The target is protein GrpE from Candidatus Levybacteria, possibly one domain of it.

Target sequence: MKKHEEHKKQTNENLENQLKRALADYQNLEKRIASEKSDWIRLSNKDLLLRLLPGLDSLVLAEKHTQDQGVKLSIDHFLDILRAEGVEKIDVTGKNFDPLLMEAVSTKQGKEDEVVEEVKAGYTLNGEVLRPAQVIVGKEN

Starting binder, a 65-residue minibinder: MSEASFSQLKAMMEVIAESPDEGLYKIFKELLKSLAAADSKNAPKYLEMAELLDKKYKEKVKKSS

In silico complex, binder last:
């Protein structure tokens, strides 16, 4: 009687310990997979978006070339998907030159330190600069 | 469109084909079709690119299954 109950108790404790270890191992594996997946997605998104930027430049040119409303709407929809992922075009219109967001590629006669022209669009991802805008900056003499 | 611009679009297509984002794949495919309709001179290039995108994306999905 005592020996049989101690064996049952010991067997239940062994099974309980095996279950606790299996659950801990499973939880640790889930945490590691979630962490690795999160890092992979973040790094892939930045690297992937950097590789998309030349294609975005080509799409802008294609819209200007075709001047087709259907193409414009499709490009706008594509950019809306990127914006939902945190990609924002750097707005340079009417701004002063900002070396954190922009790269001056030349100067033109104009109001000192104002952006005169956007040569190539710049973009941010969640506030981090992926590529600075390339601009022409005004110079008064 | 210049040859450089098509090369850049093709590189973009290859990146999108490897993306896990199905929405990005679908909208870029529709964008290529819109470009083909609006730029008849280059329509074969856009449509060929759309077909290649489909092929690469479907092969990627099968490998992931």
């Amino acid at each position: 009687m005592k020996k049989h109950e101690e064996h049952k108790k010991q067997t239940n404790e062994n099974l309980e310990n095996q279950l606790k270890r299996a659950l801990a191992d499973y939880q640790n594996l889930e945490k590691r997979i979630a962490s690795e997946k999160s890092d992979w997605i973040r790094l892939s998104n930045k690297d992937l978006l950097l590789r998309l930027l030349p294609g975005l430049d080509s799409l802008v040119l294609a819209e200007k070339h075709t001047q087709d409303q259907g193409v414009k709407l499709s490009i706008d929809h594509f950019l809306d998907i990127l914006r939902a992922e945190g990609v924002e075009k750097i707005d340079v219109t009417g701004k002063n030159f900002d070396p954190l967001l922009m790269e001056a590629v030349s100067t033109k006669q104009g109001k000192e330190d104002e952006v005169v022209e956007e040569v190539k669009a710049g973009y941010t991802l969640n506030g981090e600069v992926l590529r600075p805008a390339q601009v022409i900056v005004g110079k008064e003499n | 469109m210049s040859e450089a611009s098509f090369s850049q679009l093709k590189a973009m297509m290859e990146v999108i084909a490897e993306s896990p984002d199905e929405g990005l794949y679908k909208i870029f495919k529709e964008l290529l079709k819109s470009l083909a309709a609006a730029d008849s001179k280059n329509a074969p290039k856009y449509l060929e690119m759309a077909e290649l995108l489909d092929k690469k994306y479907k092969e990627k999905v099968k490998k992931s299954s």

The structures here, and every change in binding, are a computational model's predictions; nothing has been observed in an experiment.

Trial 1 makes two swaps in the starting binder, Leu9Ala + Leu35Met. Leu9, on the binder's first helix, lies against the target's Ser58 and Leu59; Leu35, on the second helix, lies against the target's Val71. The pair is predicted to score far below the parent, which stays as it is. The model settles on no reliable placement for this variant, so its new contacts can't be read. Alanine leaves much less greasy surface than leucine to cover Leu59, which may be part of the problem, but the trial can't separate the two swaps.

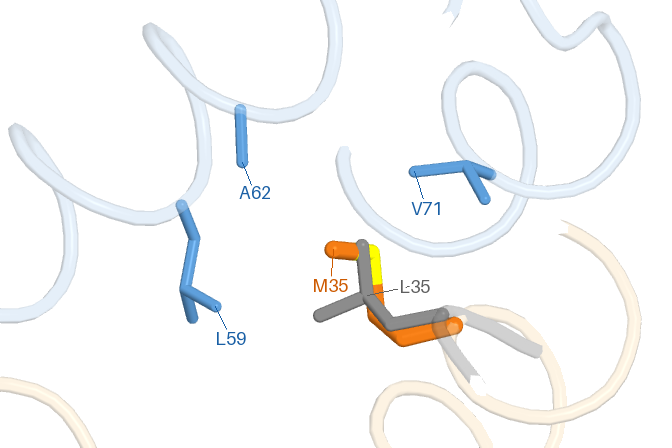
Leu35Met on the binder, with the old side chain in gray, the new one in orange, and the target's Leu59, Ala62 and Val71 in blue. Only one of the repeated predictions is pictured each time, with dashes for its possible hydrogen bonds; the discussion ignores those that don't recur across predictions.

Trial 2 is a single swap, Ser34Asn, on the second helix. Ser34 hydrogen-bonds the target's Ser74. The variant is predicted to score above the parent, and Asn34 is carried forward. It keeps the hydrogen bond to Ser74, while elsewhere the binder's Met1 reaches the target's Ser58 and Leu9 reaches Gly55. Asparagine is polar like serine but longer, so it probably suits this polar spot while filling more of it.

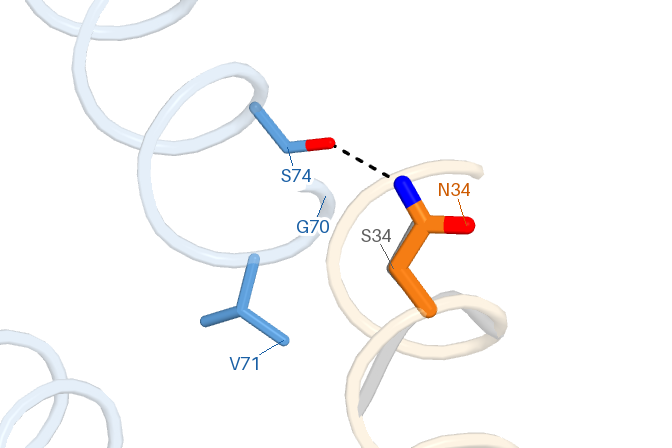
Ser34Asn on the binder, beside the target's Gly70, Val71 and Ser74.

Trial 3 combines Met1His + Ala38Tyr. Met1, in the loop before the first helix, touches the target's Ser58 and Ala62; Ala38, near the end of the second helix, touches Thr66 and Asp68. The model puts this variant far below the parent, and neither swap is kept. The whole binder shifts on the target. His1 finds no lasting partner, Tyr38 lies against Gly70 instead, Ser5 loses its backbone hydrogen bond to Ser58, and Leu9 lets go of Gly55 and Ser58. A likely reason is that tyrosine is too bulky for the space alanine occupies, though His1 may share the blame.

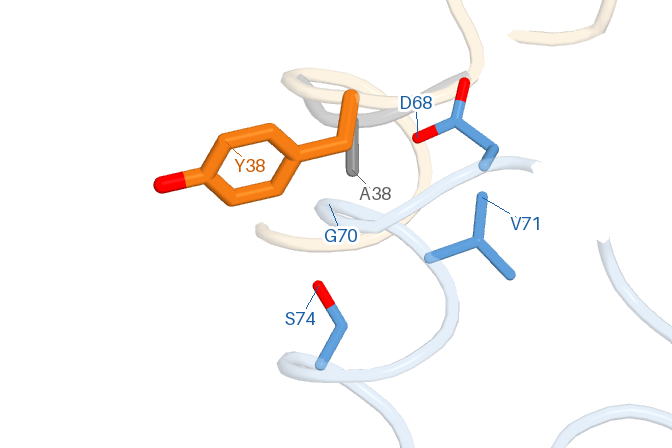
Ala38Tyr, with the old binder laid onto the new pose, near the target's Asp68, Gly70, Val71 and Ser74.

Trial 4 combines Ser5His + Ile27Thr. Ser5, on the first helix, hydrogen-bonds the target's Ser58 through its backbone; Ile27, on the second helix, rests on His77, Phe78 and Ile81. The pair is predicted to score above the parent, and both swaps are carried forward. His5 now covers Ser58 with its side chain, and Thr27 keeps all of the isoleucine's neighbors. Met1 trades Ser58 for Leu61 and His65, Leu31 gains Phe78, and Leu9 loses Gly55. The larger histidine ring may simply cover more of the target than serine does, but the gain belongs to the pair until the swaps are tested apart.

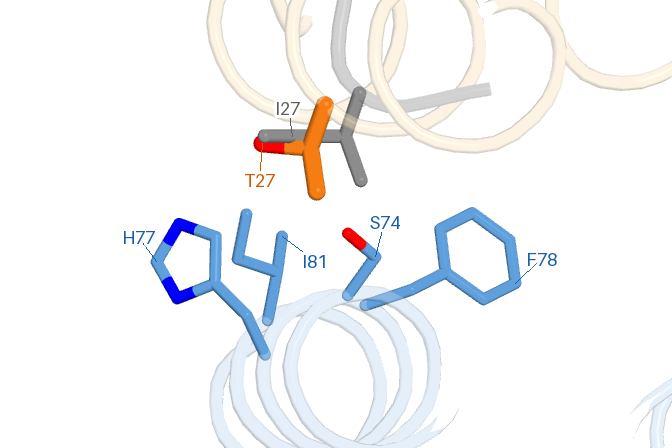
Ile27Thr on the binder, beside the target's Ser74, His77, Phe78 and Ile81.

Trial 5 is Glu14Asp, on the first helix. Glu14 forms a salt bridge with the target's Arg51. The variant is predicted to score level with the parent, and Glu14 stays. Asp14 has the same charge on a shorter side chain and makes no lasting contact; Leu31 also loses Phe78. This salt bridge, then, probably contributes little to the predicted binding.

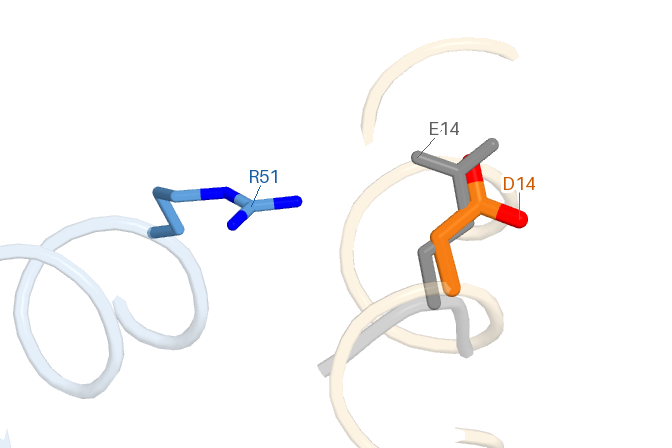
Glu14Asp on the binder, beside the target's Arg51.

Trial 6 is Leu31Gln, in the middle of the second helix. Leu31 sits among the target's Leu59, Ser74, Ile75 and Phe78. The variant is predicted to score far below the parent, and Leu31 stays. Gln31 hydrogen-bonds the backbone of Ser74 and still touches Ser74 and Phe78, but it gives up Leu59 and Ile75. Nearby, Phe28 moves from Phe78 to Leu59, and Leu24 loses Leu82. Putting a polar side chain among greasy ones likely costs more than the new hydrogen bond returns.

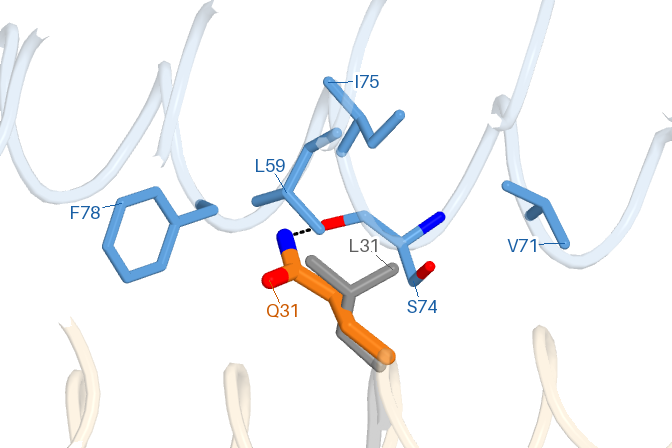
Leu31Gln on the binder, among the target's Leu59, Val71, Ser74, Ile75 and Phe78.

Trial 7 combines Gln8Leu + Tyr46Arg. Gln8, on the first helix, rests on the target's Pro54 and hydrogen-bonds Ser58; Tyr46, on the third helix, only grazes Ala62. The model ranks the pair far below the parent, and neither swap is kept. Again no trustworthy placement emerges, so there are no new contacts to interpret. Leucine's side chain can't hydrogen-bond Ser58, which may matter, but Tyr46Arg came along and could be responsible too.

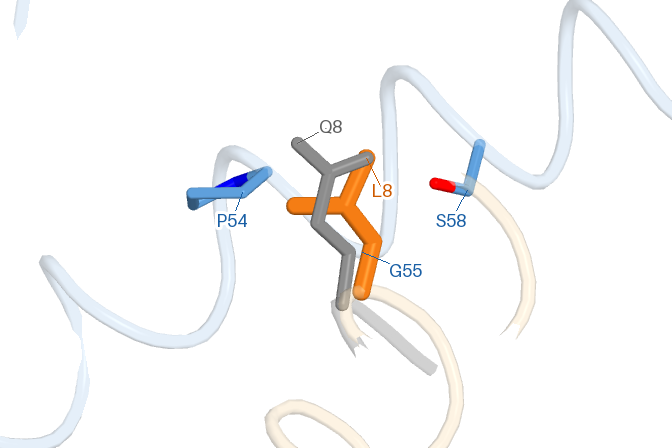
Gln8Leu, laid onto the earlier design's pose, near the target's Pro54, Gly55 and Ser58.

Trial 8 combines Leu31Phe + Tyr46Leu. Leu31 still sits among Leu59, Ser74, Ile75 and Phe78, and Tyr46 still grazes Ala62. The predicted score falls far below the parent, which is unchanged. Phe31 keeps Leu59 and Ile75 but swaps Ser74 and Phe78 for Ala62 and Val71, and Leu46 touches nothing lasting. Met1 loses Leu61 and His65, while His5 moves from Ser58 to Leu61. Phenylalanine is greasy enough for this spot, so its size is the likelier fault, with the caveat that Tyr46 changed as well.

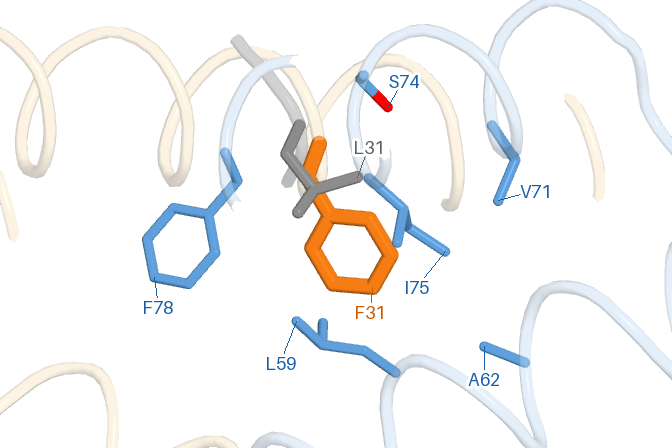
Leu31Phe on the binder, among the target's Leu59, Ala62, Val71, Ser74, Ile75 and Phe78.

Trial 9 combines Met1Leu + Leu24Trp. Met1 touches the target's Leu61 and His65; Leu24, at the start of the second helix, touches Phe78, Ile81 and Leu82. The variant is predicted to score about level with the parent, and neither swap is adopted. Leu1 keeps Met1's neighbors. Trp24 stays on Ile81 and Leu82, drops Phe78, and reaches Leu52 and Glu85, while Leu31 loses Phe78. The tryptophan's new contacts may be offset by those lost around Phe78.

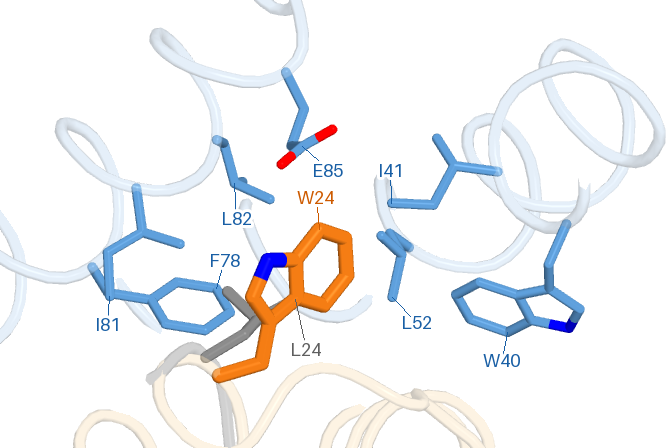
Leu24Trp on the binder, with the target's Trp40, Ile41, Leu52, Phe78, Ile81, Leu82 and Glu85.

Trial 10 is Thr27Ile, which puts back the starting residue while keeping His5. Thr27 rests on the target's His77, Phe78 and Ile81. The prediction is level with the parent, and Thr27 stays. Ile27 touches the same residues, though Leu24 loses Leu82 and Leu31 loses Phe78. Since either residue serves equally well here, the gain in trial 4 probably came mostly from Ser5His.

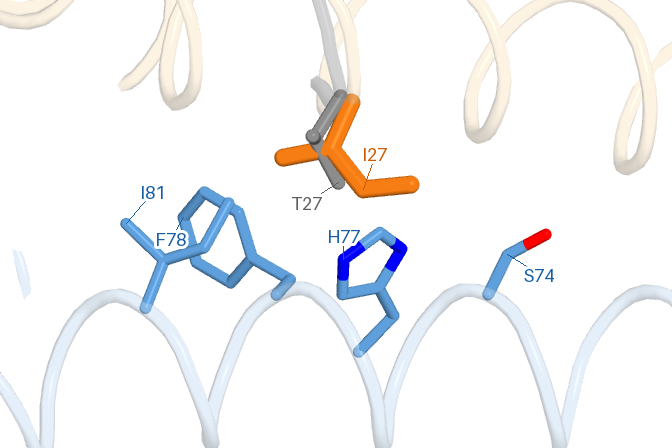
Thr27Ile on the binder, beside the target's Ser74, His77, Phe78 and Ile81.

Trial 11 is Ile16Val, on the first helix, where Ile16 touches the target's Phe78. It too is predicted to score level with the parent, and Ile16 stays. Val16 still touches Phe78, although Leu31 no longer does. Both side chains are greasy and close in size, which probably explains the small effect.

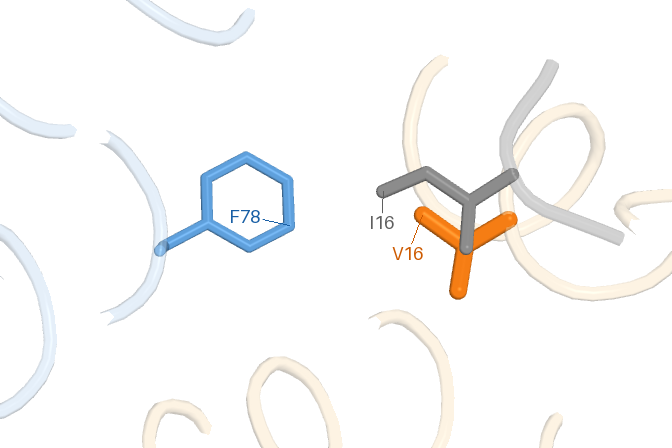
Ile16Val on the binder, beside the target's Phe78.

Trial 12 combines Leu31Ile + Lys60Ala. Leu31 has the neighbors described above; Lys60, on the third helix, has no lasting contact with the target. The pair is predicted to score above the parent, and both swaps are carried forward. Ile31 touches the same residues as the leucine, and Ala60, like the lysine, touches none. Elsewhere, Glu18 forms a salt bridge with the target's Arg51, and Asn34 adds a side-chain hydrogen bond to the backbone of Gly70. Those additions may help, but the contacts don't show which swap brings them.

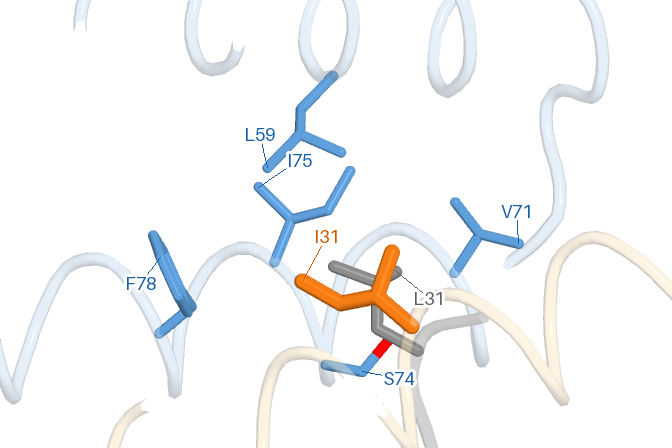
Leu31Ile on the binder, among the target's Leu59, Val71, Ser74, Ile75 and Phe78.

Trial 13 combines Gln8Asn + Asp21His. Gln8 rests on Pro54 and hydrogen-bonds Ser58; Asp21, in the loop between the first and second helices, sits near the target's Glu85, which carries the same negative charge. The variant is predicted to score level with the parent, and neither swap is kept. Asn8 preserves both of glutamine's interactions, as its matching amide group would suggest. His21 hydrogen-bonds Glu85 and touches Arg42, yet the predicted binding hardly moves.

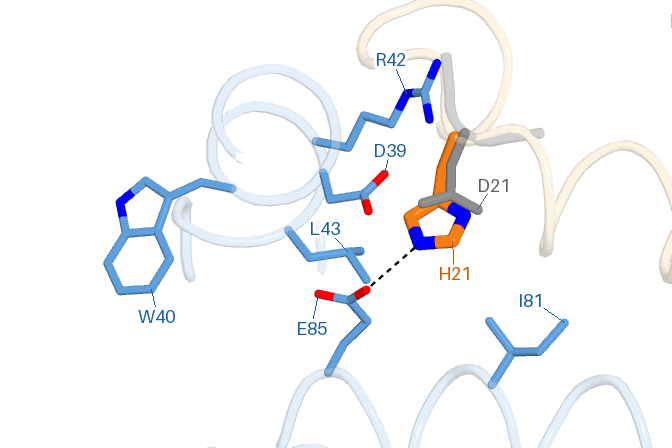
Asp21His on the binder, with the target's Asp39, Trp40, Arg42, Leu43, Ile81 and Glu85.

Trial 14 is Leu35Phe, on the second helix, where Leu35 touches the target's Ala62 and Val71. The variant is predicted to score far below the parent, and Leu35 stays. Phe35 holds Ala62 and Val71 and spreads onto Leu59, Glu63 and Thr66. Meanwhile Met1 moves from Leu61 to Ala62, Leu9 loses Ser58, and Leu24 loses Leu82. The bulkier ring probably gains its own contacts at the expense of the fit around it.

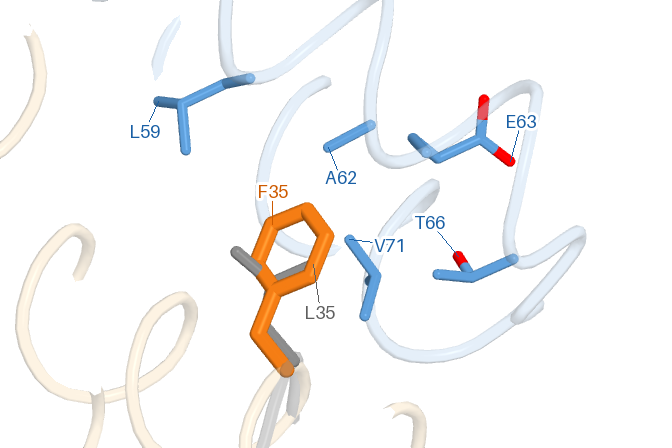
Leu35Phe on the binder, with the target's Leu59, Ala62, Glu63, Thr66 and Val71.

Trial 15 tests Asp21His alone, replacing the aspartate that sits near Glu85. The prediction is again level with the parent, and Asp21 stays. His21 hydrogen-bonds Glu85 as before, but now lies against Trp40 and Leu43 rather than Arg42. Easing the like-charge clash seems to be worth little at this edge.

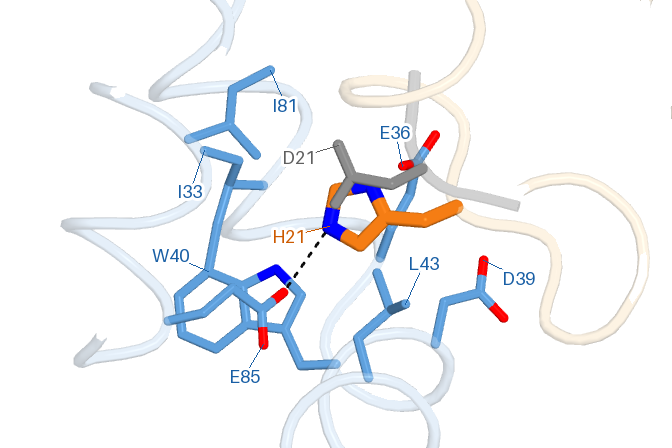
Asp21His on the binder, with the target's Ile33, Glu36, Asp39, Trp40, Leu43, Ile81 and Glu85.

Trial 16 combines Leu35Val + Asp39Phe. Leu35 touches Ala62 and Val71; Asp39, in the loop after the second helix, only brushes Thr66. The pair is predicted to score below the parent, and neither swap is kept. Val35 holds the same neighbors and Phe39 settles on Thr66, but Glu18 loses its salt bridge with Arg51. Valine's smaller side chain may fill the spot less well, or the exposed phenylalanine may be at fault; the trial can't say which.

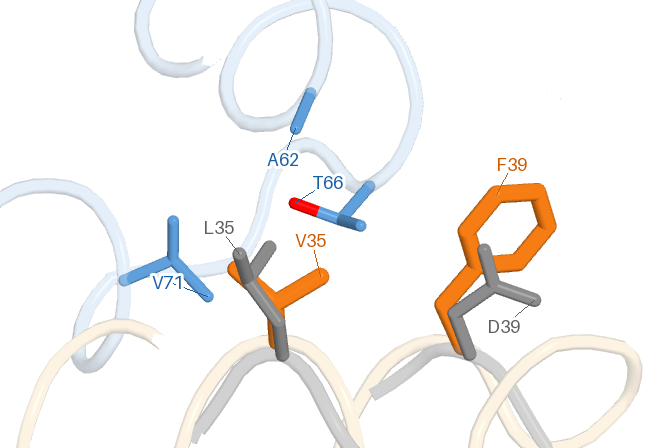
Leu35Val and Asp39Phe on the binder, near the target's Ala62, Thr66 and Val71.

The best design is therefore the parent left by trial 12, carrying Ser5His, Ile27Thr, Leu31Ile, Ser34Asn and Lys60Ala. It is predicted to score far above the starting binder.

Final binder: MSEAHFSQLKAMMEVIAESPDEGLYKTFKEILKNLAAADSKNAPKYLEMAELLDKKYKEAVKKSS

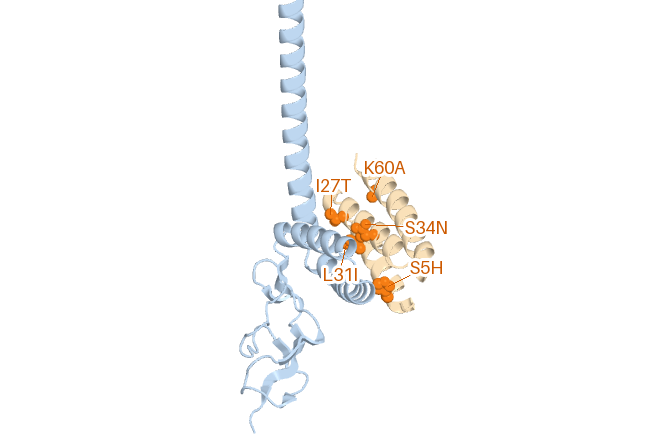
The whole final complex, with the target in pale blue, the binder in pale orange, and the side chains that differ from the start shown as orange spheres.

For this target, the predictions favor a binder whose first two helices lay a greasy stripe along the target's helices, with a few polar side chains placed where the target offers a partner. Position 31 matters most clearly. Facing Leu59, Ile75 and Phe78, it wants a mid-sized aliphatic side chain: leucine or isoleucine serves, glutamine is costly, and phenylalanine fares badly in the one pair that includes it. Position 35, over Ala62 and Val71, favors leucine. Phenylalanine there is clearly too much, while methionine and valine appear only in pairs that fall short, so the case against them is weaker.

Position 34 favors asparagine, which can hydrogen-bond Ser74 and, in the final design, the backbone of Gly70. Histidine at position 5, over Ser58, looks useful. Position 8 accepts glutamine or asparagine, both able to hydrogen-bond Ser58; leucine there is doubtful, but was tried only alongside another swap.

Other positions are forgiving. Position 27 takes threonine or isoleucine, and position 16 takes isoleucine or valine. Leucine at position 1 and tryptophan at position 24 are tolerated together. Losing the salt bridge from position 14, or the like charge at position 21, changes little, so charge at the edges is a poor first place to look for gains.

The main things to avoid are polar groups in the greasy center and large rings where a smaller side chain already fits. Alanine at position 38 is probably best left small, and Leu9 left whole, though both warnings rest on paired swaps.